Interviewer: The target is a putative RNA 2'-phosphotransferase from Aeromonas veronii: MVDEKDFEKVSRVVSHALRHEPWLYELELGEQGWVTVDDLIKVLHRENSKWSDITTDTLVDMITASDKKRHEICDGKIRALYGTFCTEKTA

The starting design is a 90-residue minibinder: SEEERARFRREFLELRERLKAEMKEAGASEEDREEFERRFAEGAAKNNLMRMGLALYRYAKRLSGSPEGKRLMEETHAIMLKVFFLLFLQ

A model of the two together, with the target as the first chain:
């Protein structure tokens, strides 16, 4: 059973990867900050062997339980919510 | 800003040459050297600063046991922070 303190640690890694320094996790953000949930789950599995049972449902539960909406999941992709992102695109 | 993007691109191109030299000095396999070049070239062809920086960071980190590898990793990291801010945070 996943401990509540493990939820906090997972949430910190997710936020760090999506909002701050994705290259530290070899994670590439796509347009408007989207990454596949599968890619994020791979990051989490690499960060801690104890987290090998994290799935998409785990992430949805974690996001839904949060008092503030910091992330969005759509069509198998996830991103951090920063309000309006810069409109500059990768070319 | 196109000027900022062009500046970061030039900085990454300089780091690319330094990393190539360090990989060769450190005895990196031909396979690793070719894979780095392919990843960096893919990013460069699409003018994708994040991909260029990711390629640099990935391979510089592998070499960070040496002083030059560590400098390359740290310099790439610093530029990546600026690129991330430019593209995603303003």
């Amino acid at each position: 059973m996943v401990d509540e303190k493990d939820f906090e640690k997972v949430s910190r890694v997710v936020s760090h990867a999506l909002r701050h320094e994705p290259w530290l996790y070899e994670l590439e953000l796509g347009e408007q900050g989207w990454v596949t949930v599968d890619d994020l789950i791979k990051v989490l599995h690499r960060e801690n062997s104890k987290w090998s049972d994290i799935t998409t449902d785990t992430l949805v539960d974690m996001i839904t339980a949060s008092d503030k909406k910091r992330h969005e999941i759509c069509d198998g992709k996830i991103r951090a919510l920063y309000g309006t992102f810069c409109t500059e695109k990768t070319a | 800003s196109e000027e900022e993007r062009a500046r970061f691109r030039r900085e990454f191109l300089e780091l690319r040459e330094r990393l190539k030299a360090e990989m060769k000095e450190a005895g990196a396999s031909e396979e690793d050297r070719e894979e780095f070049e392919r990843r960096f070239a893919e990013g460069a062809a699409k003018n994708n600063l994040m991909r260029m920086g990711l390629a640099l960071y990935r391979y510089a980190k592998r070499l960070s046991g040496s002083p030059e590898g560590k400098r390359l990793m740290e310099e790439t990291h610093a530029i990546m922070l600026k690129v991330f801010f430019l593209l995603f945070l303003q």

Where do they meet?

Designer: Every structure and binding outcome here is a prediction, with nothing measured. Binder helices 3 and 4 surround target Trp23 with Met50, Leu54, Tyr57, His77, Met80, Leu81 and Phe84. Binder Arg51 and Arg58 form salt bridges with target Glu28 and Glu26, respectively.

Interviewer: What does p.Phe88Pro do in the binder's helix 4?

Designer: It is predicted to weaken binding. Phe88 rests against target Leu29 and Gly33, whereas the mutant cannot be placed reliably. Proline removes the aromatic ring and may distort the helix.

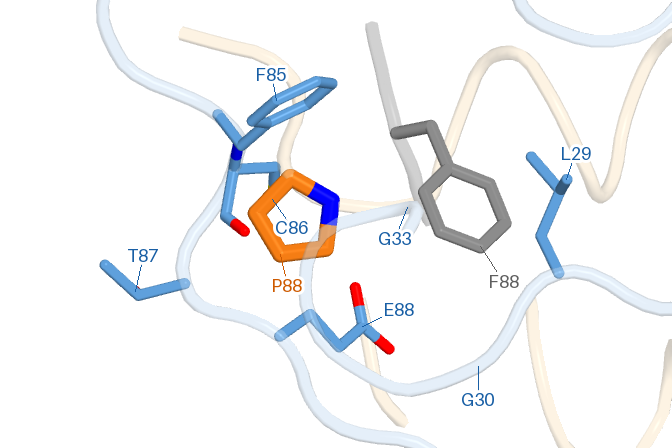
The p.Phe88Pro mutant is overlaid on the earlier pose near target Leu29 and Gly33, with the old side chain gray, the new orange and target residues blue. Throughout, dashed lines are the polar contacts of just the one model drawn; the text follows the consensus of the predictions, so the two can differ.

Interviewer: And p.Leu54His, in helix 3?

Designer: Predicted affinity is higher, and this becomes the parent sequence. Leucine touches target Trp23, Glu26 and Glu28. Histidine touches Trp23, Leu27 and Glu28 and hydrogen-bonds to the Leu27 backbone. A compact polar ring may suit this boundary between tryptophan and an acidic loop.

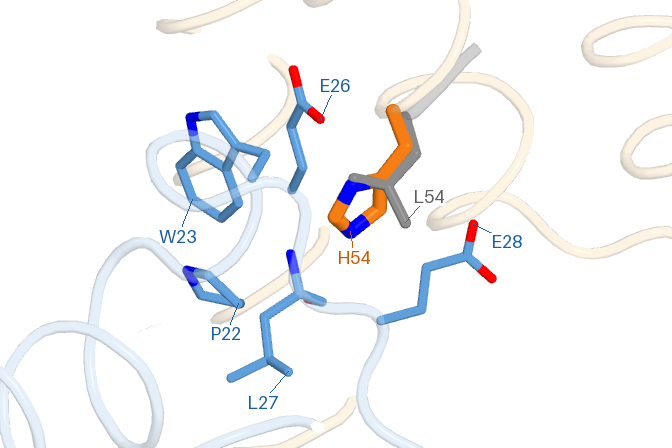
The change p.Leu54His is shown beside target Trp23, Leu27 and Glu28.

Interviewer: What about p.His54Arg, p.Tyr57Leu and p.Leu81His together?

Designer: Computed binding goes down sharply. In the parent sequence all three positions touch target Trp23, with Tyr57 also reaching target Leu24, and Leu81 target Glu21. The mutant has no dependable placement, and no single change can be blamed.

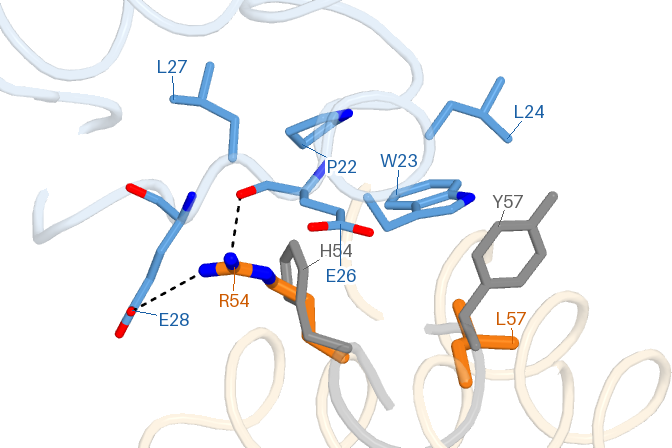
The changes p.His54Arg and p.Tyr57Leu appear with target Trp23, Leu24 and Glu26.

Interviewer: And p.Leu81Gln, p.Phe84His and p.Leu89His, all in helix 4?

Designer: Predicted affinity is about the same, so the parent sequence stays. Gln81 hydrogen-bonds to target Glu21, and both histidines to the backbone of target Arg19, but position 84 loses target Leu29 and Tyr82. The new bonds may merely offset lost packing and the cost of pulling polar groups from water.

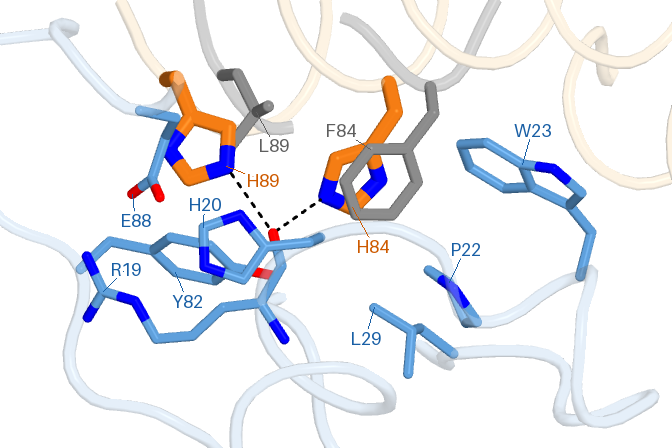
The changes p.Phe84His and p.Leu89His appear with target Arg19, Leu29 and Tyr82.

Interviewer: How does p.Met50Phe fare?

Designer: It is a far poorer predicted binder. Met50 lies against target Trp23, and the mutant finds no convincing fit. A rigid ring probably cannot settle where flexible methionine does.

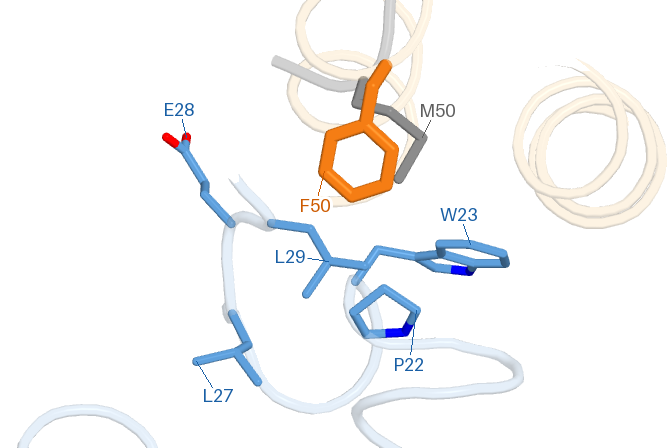
The change p.Met50Phe is shown near target Pro22 and Trp23.

Interviewer: What about p.Leu81His alone?

Designer: Computed binding goes up, and the change joins the parent sequence. Histidine keeps leucine's packing against target Glu21 and Trp23 and adds a hydrogen bond to Glu21, plausibly a useful combination. The earlier triple mutant containing it therefore probably suffers from its changes at 54 or 57.

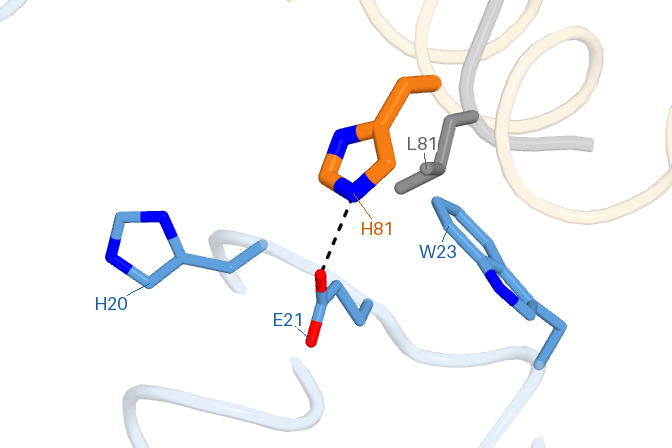
The change p.Leu81His is shown beside target His20, Glu21 and Trp23.

Interviewer: And p.His54Lys?

Designer: By the model, this mutant is much less likely to bind. His54 fits against target Trp23, Glu26, Leu27 and Glu28, while lysine leaves the complex uncertain. Despite the nearby glutamates, a flexible positive chain seems no substitute for the ring.

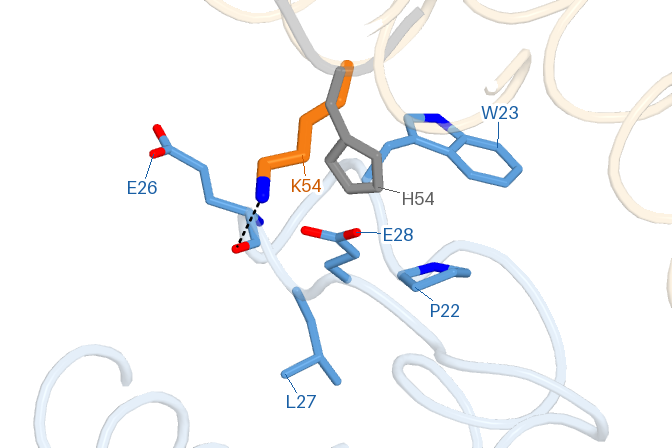
The change p.His54Lys appears among target Trp23, Glu26, Leu27 and Glu28.

Interviewer: What happens with p.Arg51Lys, p.Phe84Tyr and p.Leu89Val?

Designer: Predicted affinity is far lower. Lys51 retains the salt bridge to target Glu28, and Val89 still touches target Tyr82. Tyr84 gains hydrogen bonds to the backbone of target Leu18 and Arg19 but loses His20, while binder His54 loses target Glu26. The added hydroxyl might shift the fit, though these contacts do not clearly explain so large a drop.

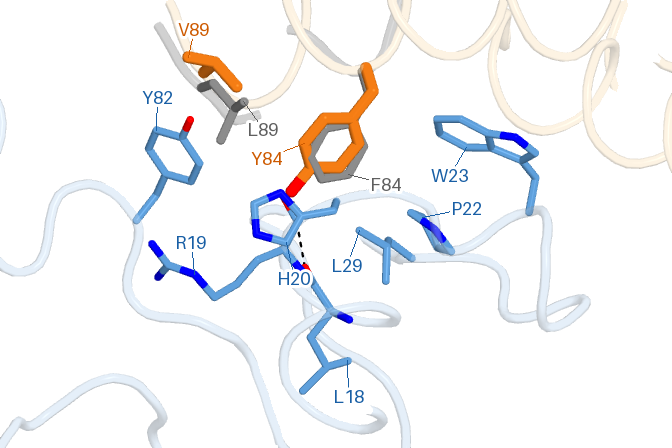
The changes p.Phe84Tyr and p.Leu89Val appear with target Leu18, Arg19, His20 and Tyr82.

Interviewer: And p.Tyr57Glu?

Designer: It is predicted to weaken binding greatly. Tyr57 covers target Trp23 and Leu24, and no trustworthy arrangement emerges with glutamate. It likely sacrifices hydrophobic cover while bringing negative charge to an already acidic site.

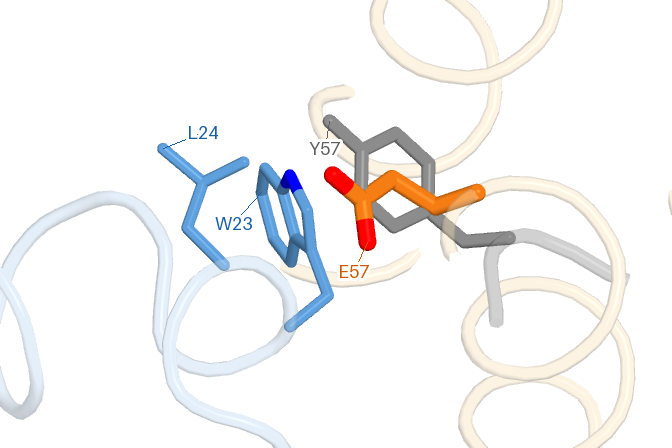
The change p.Tyr57Glu is shown with target Trp23 and Leu24.

Interviewer: What does p.Phe88Gly do?

Designer: Computed binding falls steeply. Packing against target Leu29 and Gly33 gives way to a faint brush with target Cys86. Binder His77 gains target Leu24, but binder His54 and Leu89 lose target Glu26 and Tyr82, respectively. The large ring may steady the wider interface.

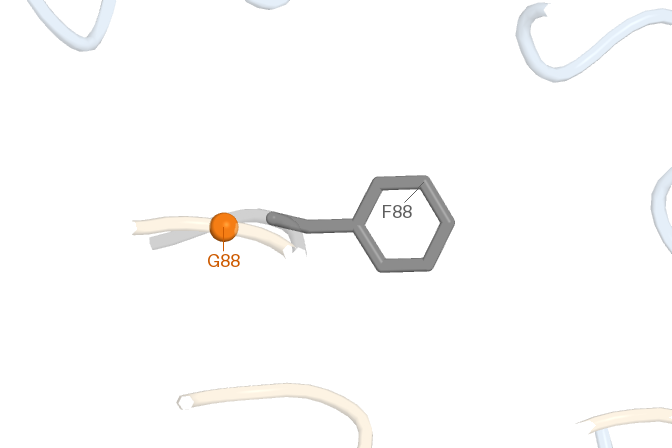
The change p.Phe88Gly is shown with the old binder overlaid on the new pose and no target residue close enough to draw.

Interviewer: And p.Arg58Met, in helix 3?

Designer: The mutant is a much poorer predicted binder. Arginine's salt bridge to target Glu26 disappears, and methionine makes no lasting contact. That suggests the charge matters here, beyond simple length.

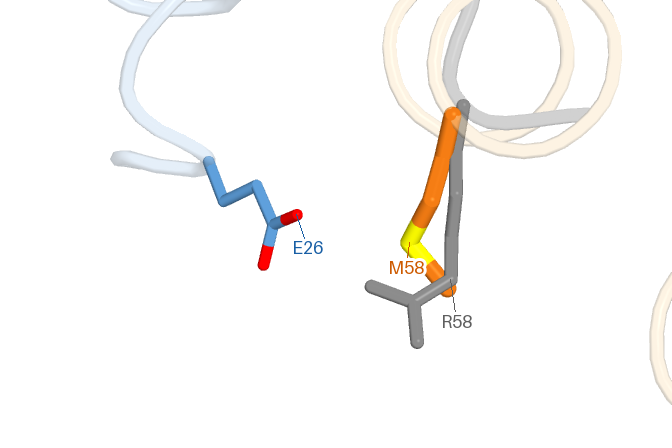
The change p.Arg58Met is shown near target Glu26.

Interviewer: How about p.Arg51Val, p.Met80Pro and p.His81Tyr?

Designer: Predicted affinity is much lower, with no reliable binding position. In the parent sequence, Arg51 pairs with target Glu28, Met80 touches target Trp23, and His81 bonds to target Glu21. Lost charge, a proline within helix 4 and a bulkier ring could each contribute.

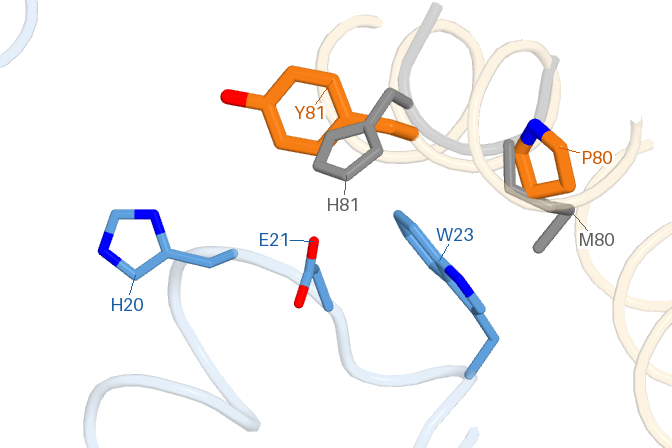
The changes p.His81Tyr and p.Met80Pro are overlaid on the earlier pose near target His20, Glu21 and Trp23.

Interviewer: And p.Arg51Lys, p.Tyr57Phe and p.Lys61Arg?

Designer: Together they are predicted to strengthen binding, and all enter the parent sequence. Lys51 keeps the bridge to target Glu28, and Phe57 still covers target Trp23 and Leu24. Where Lys61 has no stable partner, Arg61 forms a salt bridge with target Glu26 and a hydrogen bond to the Leu24 backbone. That could explain the gain, but this mutant does not separate the three changes.

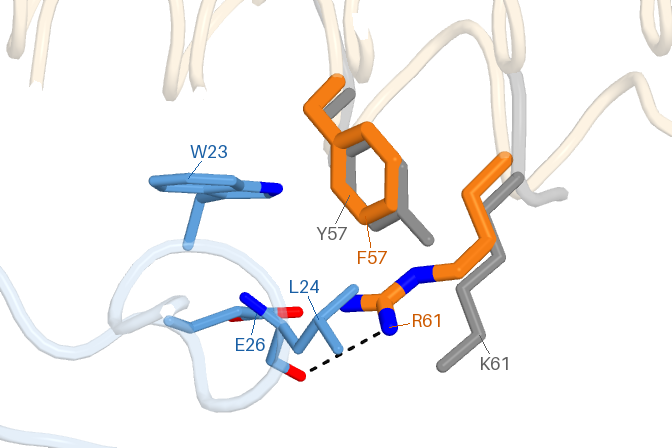
The changes p.Tyr57Phe and p.Lys61Arg appear with target Trp23, Leu24 and Glu26.

Interviewer: What about p.Lys51Arg, p.Phe84Ile and p.Phe88Lys?

Designer: The model makes binding far less likely and leaves the placement unresolved. In the parent sequence, Phe84 meets target Arg19, His20, Pro22 and Trp23, Phe88 meets target Gly33, and both touch target Leu29 and Tyr82. Since either lysine or arginine at 51 can pair with target Glu28, losing the rings is the likelier cause.

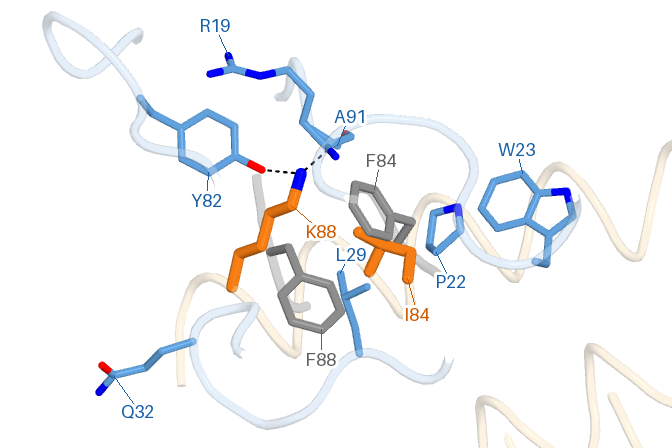
The changes p.Phe84Ile and p.Phe88Lys appear with target Pro22, Trp23, Leu29 and Tyr82.

Interviewer: And p.His54Tyr?

Designer: Computed binding goes down a long way. Yet tyrosine keeps histidine's contacts with target Trp23, Glu26, Leu27 and Glu28, and hydrogen-bonds to the Leu27 backbone. The contacts do not explain the loss, and that bond alone seems unlikely to account for histidine's advantage over leucine.

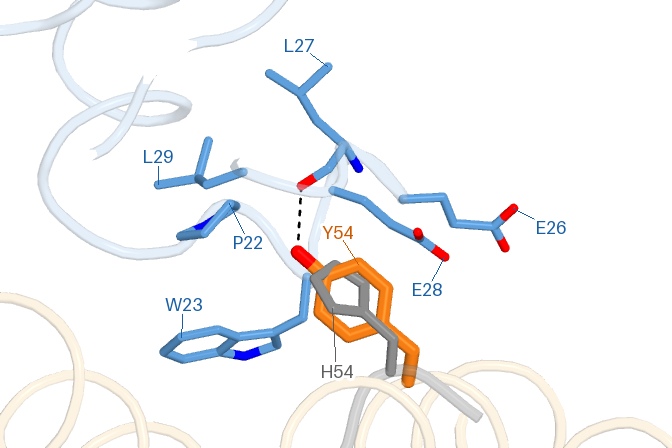
The change p.His54Tyr appears among target Trp23, Glu26, Leu27 and Glu28.

Interviewer: What does p.Arg61Phe do?

Designer: It is predicted to weaken binding severely. Phenylalanine cannot reproduce arginine's bonds to target Glu26 and the Leu24 backbone, and it finds no consistent contact instead. This supports a real contribution from Arg61.

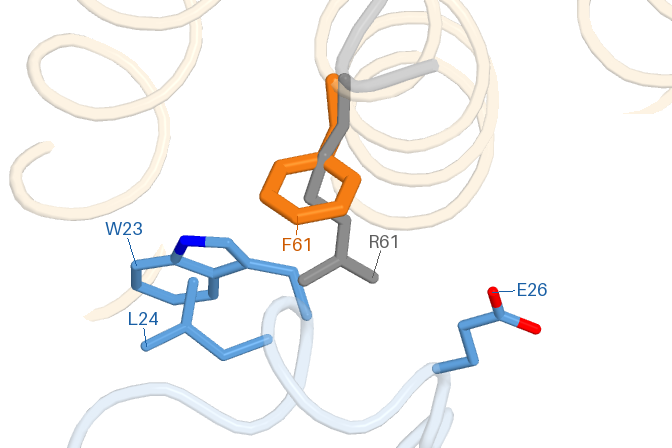
The change p.Arg61Phe is shown near target Trp23, Leu24 and Glu26.

Interviewer: Which design comes out best?

Designer: The one carrying p.Arg51Lys, p.Leu54His, p.Tyr57Phe, p.Lys61Arg and p.Leu81His, with predicted affinity far above the starting design's: SEEERARFRREFLELRERLKAEMKEAGASEEDREEFERRFAEGAAKNNLMKMGHALFRYARRLSGSPEGKRLMEETHAIMHKVFFLLFLQ

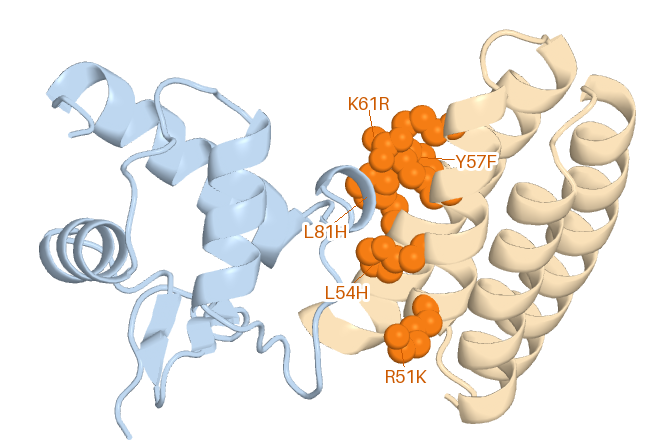
The final complex shows the target in pale blue and the binder in pale orange, with side chains that differ from the start as orange spheres.

Interviewer: So what does this target want from a binder?

Designer: The predictions favor a close fit around target Trp23, using flexible methionine at binder position 50, histidine at 54 and an aromatic ring at 57, alongside Met80. Binder His77 and His81 pack there too while bonding to target Glu21. Positive side chains suit the acidic loop: lysine or arginine at 51 for target Glu28, and arginines at 58 and 61 for target Glu26. Phenylalanines at 84 and 88 cover target Leu29 and Tyr82, although histidine at 84 is tolerated in one combination.

The predictions disfavor phenylalanine at 50, lysine or tyrosine at 54, negative charge at 57, hydrophobic replacements at 58 or 61, and glycine or proline at 88. Extra hydrogen bonds alone do not guarantee higher predicted affinity.